The target was a glutaredoxin domain-containing protein from Pentapetalae.

Target sequence: MDLITSMVAERPVVIFSKSTCCLSHSMTTLIRSFGANPTIYELDEMTNGQPIESALLQMGCQPSVPAVFIGQKFIGGSKRVMSLHLRNELVPLLINARAIWI

Starting minibinder sequence: PEFREKLRALIRFFRAVVARGGTFEVEEISDDEYDIYIEKNGRSYRVNIDRDNERESFERALDALMRLAA

Co-folded model of the target and the binder:
């Protein structure tokens, strides 16, 4: 948990991703479509990617990516984020985290 | 515009799920009603998305999608 906490600190939106994962790229595109500028960690391109992935799995993110953090809080993977968007709840989270301004 | 934005996002999400070996087709029934047909790994789903039942139909579509992703 300390590793993930440090990686999301002071960043309004963080997406843990893999360069080969279509679902991760879909989530990035969705979040960018609202004007947010997420910090993206491509775990398959990082030398310490495996400990990070293990930490995400321990948090209950299965599959491990995409894993989306907004306001330093774990929001969830692709299903949870899409569900929030379809319920009109995603944009308020981004506003509250000051990831976008309306 | 809000319904269409959500529908477009959901269709993009379906495309990402089936990119690894499935097919899907979107049939527009009207401006307010769509059918999505999905086939992957021997499983088929038909989901209807209707503006008049927006929340429930989107939830059913997402549930179907996540079953295919598992």

All structures and changes in binding described here were computed from predicted interfaces, and none was measured.

The F13L/E59F mutant had a much weaker modelled interaction than the starting design. Binder F13, in the first helix, had packed against target L23, M27, S78 and M82, while E59, in the second, had formed a salt bridge with target R87. The mutant could not be placed reliably, so the cost could not be divided between the lost ring and the lost charge.

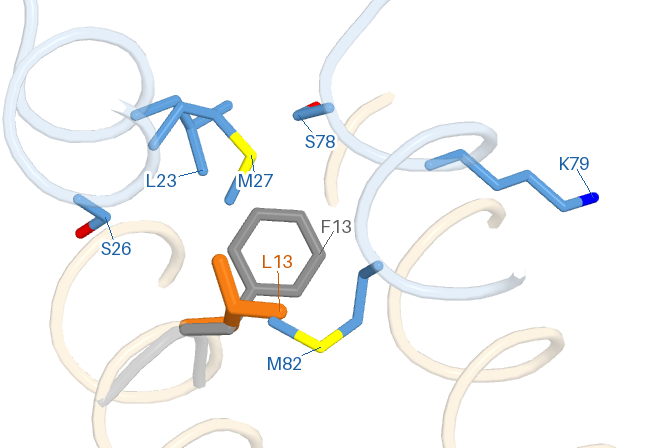
F13L overlaid on the parent's pose near target L23, M27, S78 and M82, with the old side chain gray, the new one orange and target residues blue. Dashes in these pictures mark polar contacts in a single prediction; some don't hold up in repeat predictions, and the text doesn't count them.

Y45R increased predicted affinity and became the parent. Neither tyrosine nor arginine at this third-strand position made steady contact with the target, and binder E2 lost its hydrogen bond to target N88. The contacts did not explain the gain.

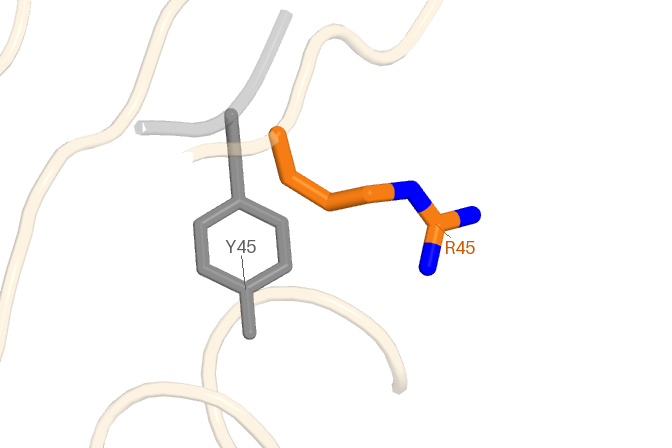
Y45R, with no target residue close enough to be drawn.

L62S left the modelled interaction about the same and was not kept. The second-helix leucine had lain against target K79, M82 and S83, whereas serine only grazed M82. The binder shifted, gaining hydrogen bonds from its E5 to target N88 and from its A9 backbone to target H85, while losing some contacts at K6 and F13. The new contacts may have offset the losses.

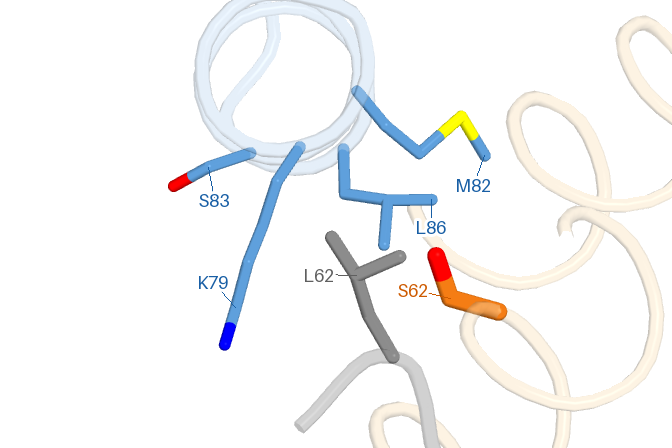
L62S beside target K79, M82, S83 and L86.

With A16L/M66E, the modelled interaction got stronger, and this mutant became the parent. In the first helix, A16 had touched target C22 and L23; in a shifted pose, leucine packed against S26, T29 and L30 and made a backbone hydrogen bond to S26. In the second helix, M66 had rested on target K79; glutamate packed on L23 and hydrogen-bonded to S78 and the K79 backbone. Binder V17 also reached target L23. Both the larger nonpolar surface and the new hydrogen-bond acceptor plausibly contributed, but neither edit was tested alone.

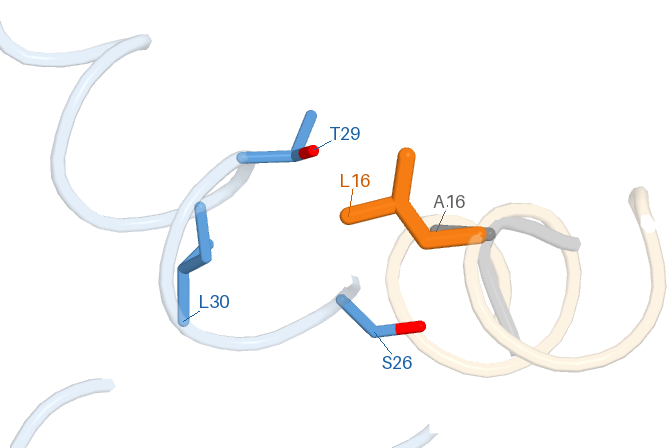
A16L beside target S26, T29 and L30, with the old binder overlaid on the new pose.

Predicted affinity increased with R20F, which was carried forward. The first-helix arginine had packed against target H25 and hydrogen-bonded to it. Phenylalanine gave up that bond but covered both H25 and C22, suggesting that a flat ring suited this patch better than a flexible, charged chain.

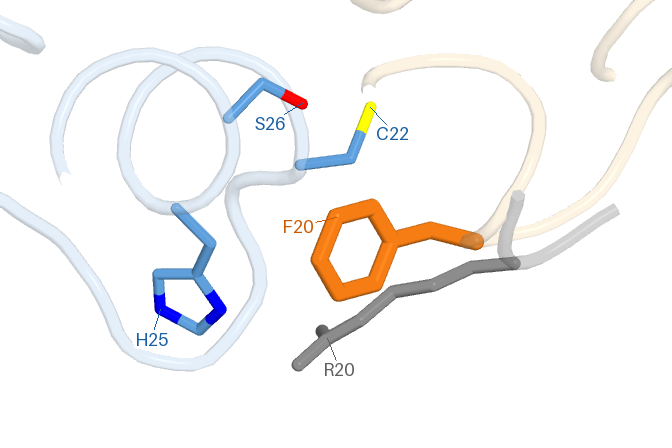
R20F beside target C22, H25 and S26.

F20H made little difference to predicted affinity, and phenylalanine stayed. Histidine still packed on target C22, though no longer on H25. A smaller, more polar ring was apparently sufficient, even without the H25 contact.

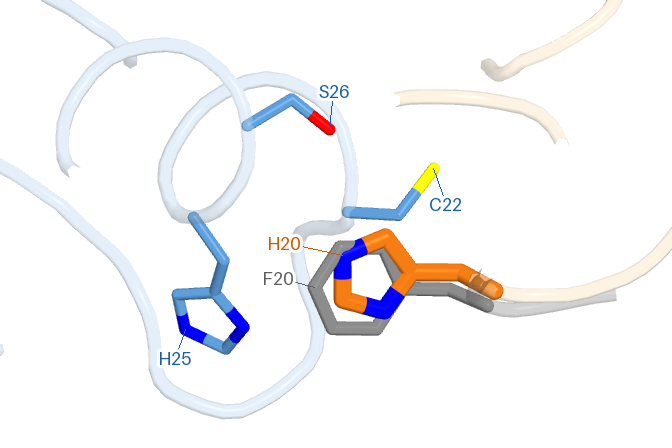
F20H beside target C22, H25 and S26.

P1S/F20W strengthened the modelled interaction and became the parent. Binder position 1 had no steady target contact before or after. Tryptophan packed on target C22 and H25, as phenylalanine had, and binder E66 gained packing and a hydrogen bond with target K79, the bond going to its backbone. The broader indole ring was a plausible cause, although P1S could not be excluded.

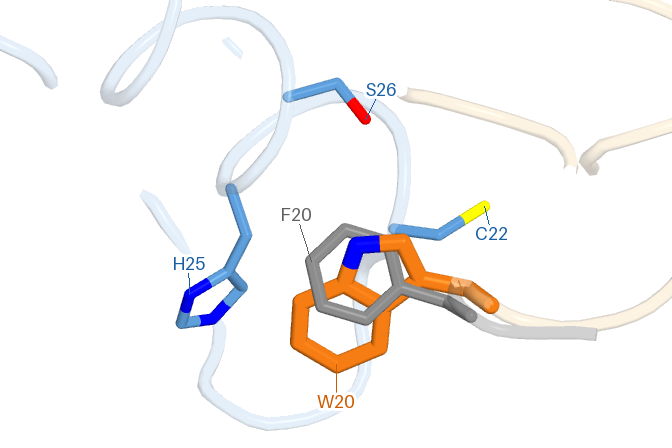
F20W beside target C22, H25 and S26.

W20L decreased predicted affinity and was discarded. Leucine held neither of tryptophan's contacts with target C22 and H25, and binder E66 stopped packing on target K79. Hydrophobicity alone therefore seemed insufficient here; the branched side chain probably lacked the reach and flat face of a ring.

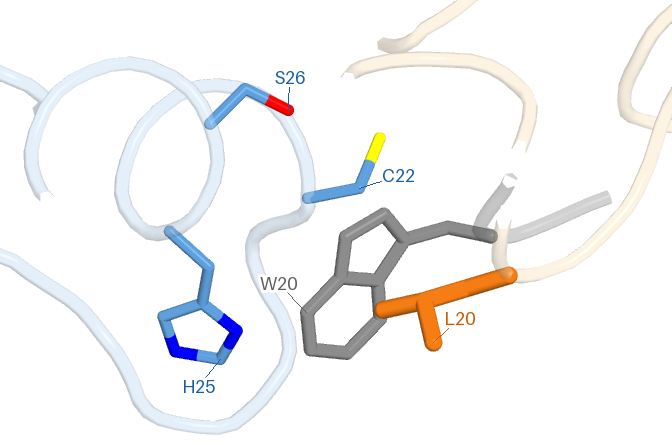
W20L beside target C22, H25 and S26.

The modelled interaction got weaker with W20F/I29L, so the parent was retained. Phenylalanine still touched target C22 and H25, while binder position 29, in the first strand, had no steady contact in either form. The result fitted a preference for the larger ring, but an indirect effect of I29L remained possible.

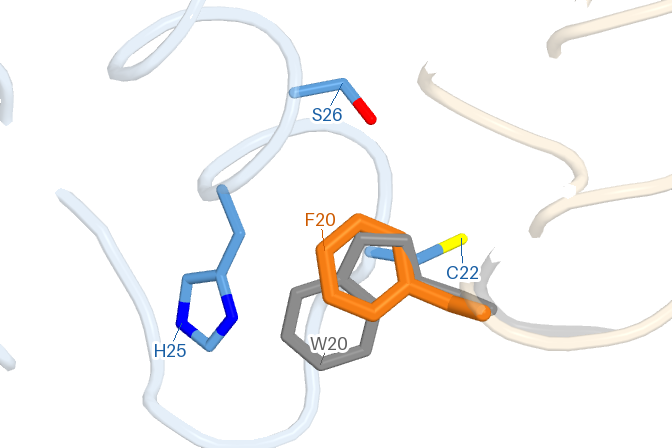
W20F beside target C22, H25 and S26.

E28R/F58L had no clear effect on predicted affinity and was not adopted. The charge reversal fell at a first-strand position without steady target contact. In the second helix, leucine packed against target L86 just as F58 had, suggesting that this nonpolar contact did not require an aromatic ring.

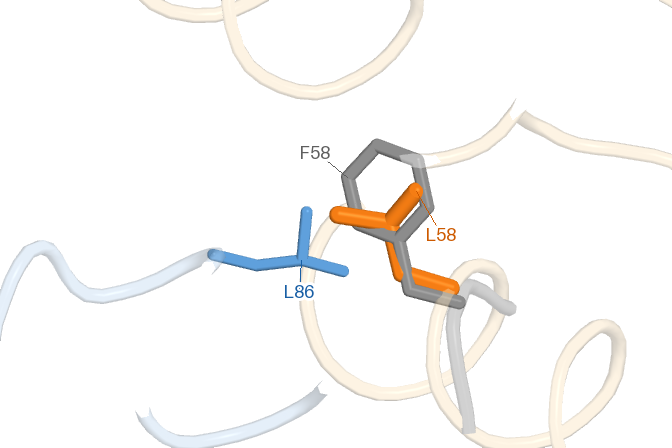
F58L beside target L86.

A69M was expected to hurt binding greatly and was dropped. The alanine, near the end of the second helix, had packed against target L23, and with methionine the binder had no dependable placement. There was probably too little room for a long side chain.

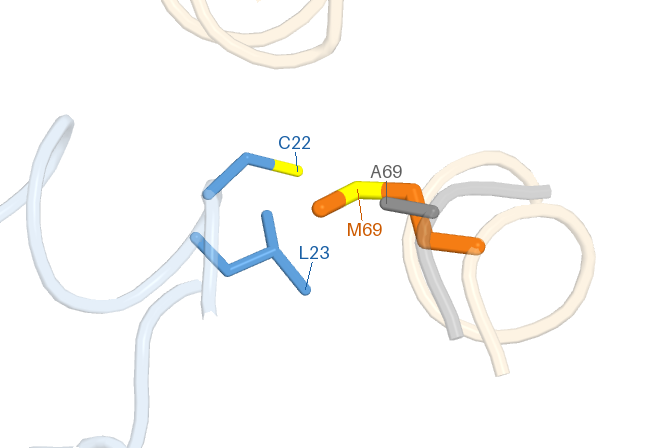
A69M overlaid on the parent's pose beside target C22 and L23.

For R12V/L62E, predicted affinity decreased sharply, and the parent stood. Binder R12, in the first helix, had only brushed target L30 and S33, whereas L62 had packed on K79 and M82. The mutant's position was too uncertain to assign contacts. Serine had been tolerated at 62 in an earlier parent, so burying a charge against target M82 seemed a likelier problem than losing leucine. Valine, which favors helices less than arginine does, could also have contributed.

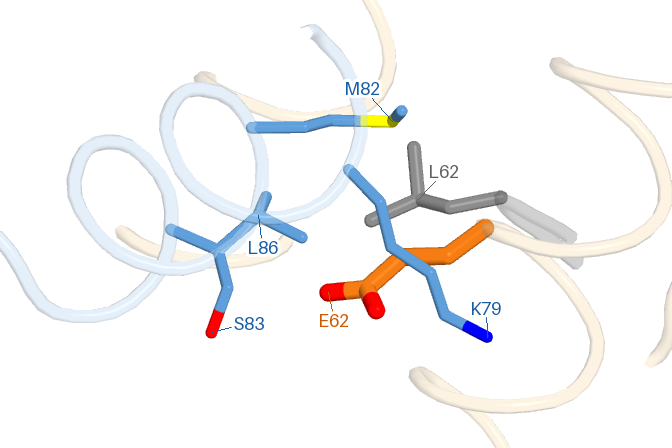
L62E beside target K79, M82, S83 and L86.

E2Q left predicted affinity essentially unchanged and was not kept. This glutamate, at the start of the first helix, had made only marginal contact with target N88, and glutamine made no steady contact. Binder E59 also lost its salt bridge, by then with target K79, at no evident cost.

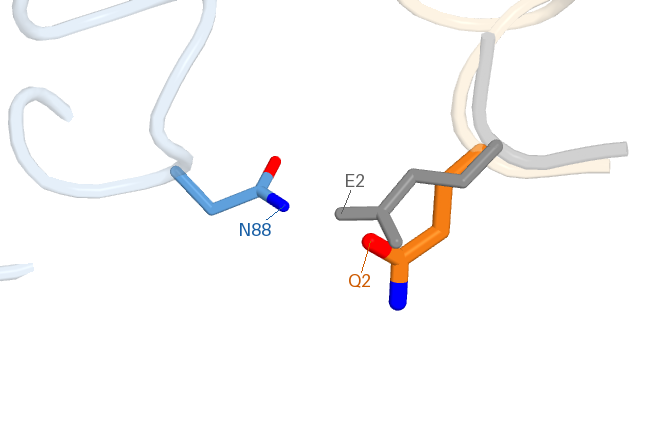
E2Q beside target N88.

D63W made the modelled interaction far weaker and was set aside. The second-helix aspartate had packed against target K79 and formed a salt bridge with it, while tryptophan scarcely reached the lysine. Binder E59 lost its packing and salt bridge with K79 too. The bulky, neutral ring thus removed both charge pairings, which likely accounted for the decline.

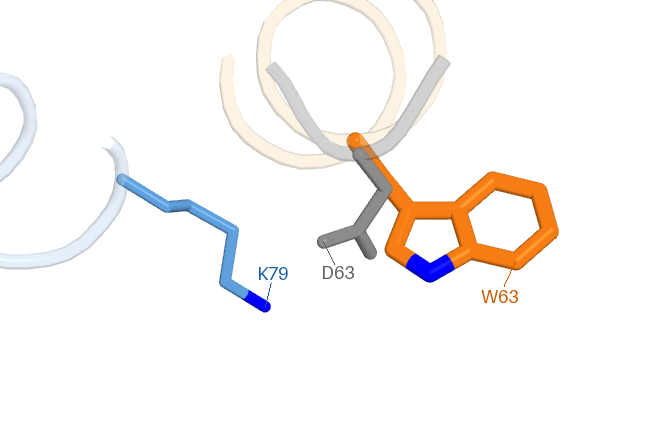
D63W beside target K79.

Predicted affinity decreased steeply with F58A/E66S, which was not carried forward. Binder F58 had covered target L86, and E66 had packed on L23 and K79 while hydrogen-bonding to S78 and the K79 backbone. With both shortened, no reliable binding mode emerged. The small replacements presumably could not reach these partners, but their separate effects were unresolved.

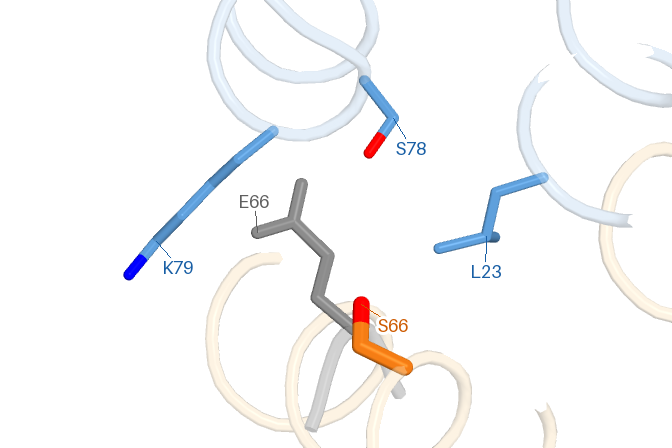
E66S beside target L23, S78 and K79.

E59D was expected neither to help nor to hurt appreciably, and glutamate was retained. The shorter aspartate still packed on target K79 but lost the salt bridge to it and a hydrogen bond to target S83. Those bonds appeared dispensable, perhaps because binder D63 was available to pair with the lysine.

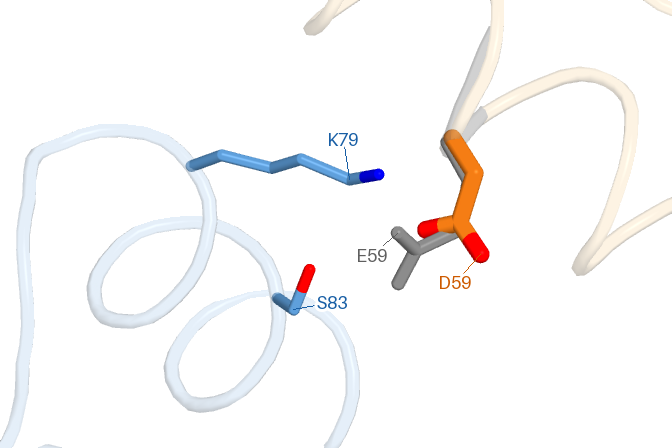
E59D beside target K79 and S83.

The best design overall carried P1S/A16L/R20W/Y45R/M66E. Its interface was confidently modelled, and its predicted affinity was far higher than that of the starting design.

Final minibinder sequence: SEFREKLRALIRFFRLVVAWGGTFEVEEISDDEYDIYIEKNGRSRRVNIDRDNERESFERALDALERLAA

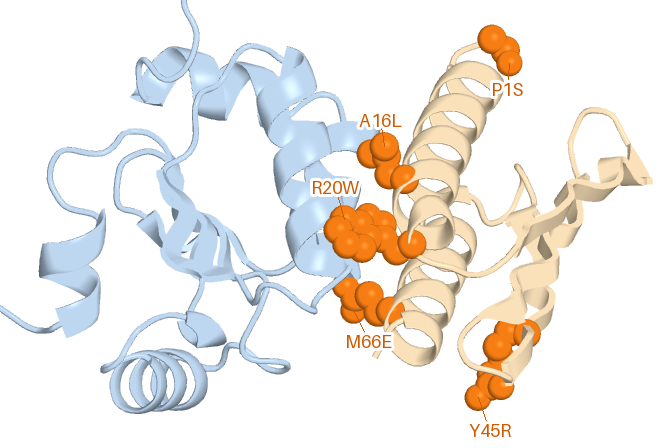
The whole final complex, with the target pale blue, the binder pale orange and side chains that differ from the start shown as orange spheres.

Against this target, the predictions favored two binder helices combining nonpolar packing with acidic side chains. On the first, they favored an aromatic ring at 20, probably best as tryptophan, over target C22 and H25. Binder F13 lay against target S26, M27 and M82, L16 against T29 and L30, and V17 against L23, although none was varied alone. On the second helix, they favored an acid at 63 for target K79 and, on the evidence of paired edits, glutamate at 66 for S78 and the K79 backbone. Either acid served at 59, and either phenylalanine or leucine at 58 covered target L86. A small residue at 69 suited the close approach to target L23. The predictions disfavored leucine at 20, tryptophan at 63 and methionine at 69. Less certainly, since each came with a second edit, they argued against shrinking 13, cutting 58 or 66 back to a small side chain, replacing the acid at 59 with phenylalanine, or placing valine at 12 or a negative charge at 62.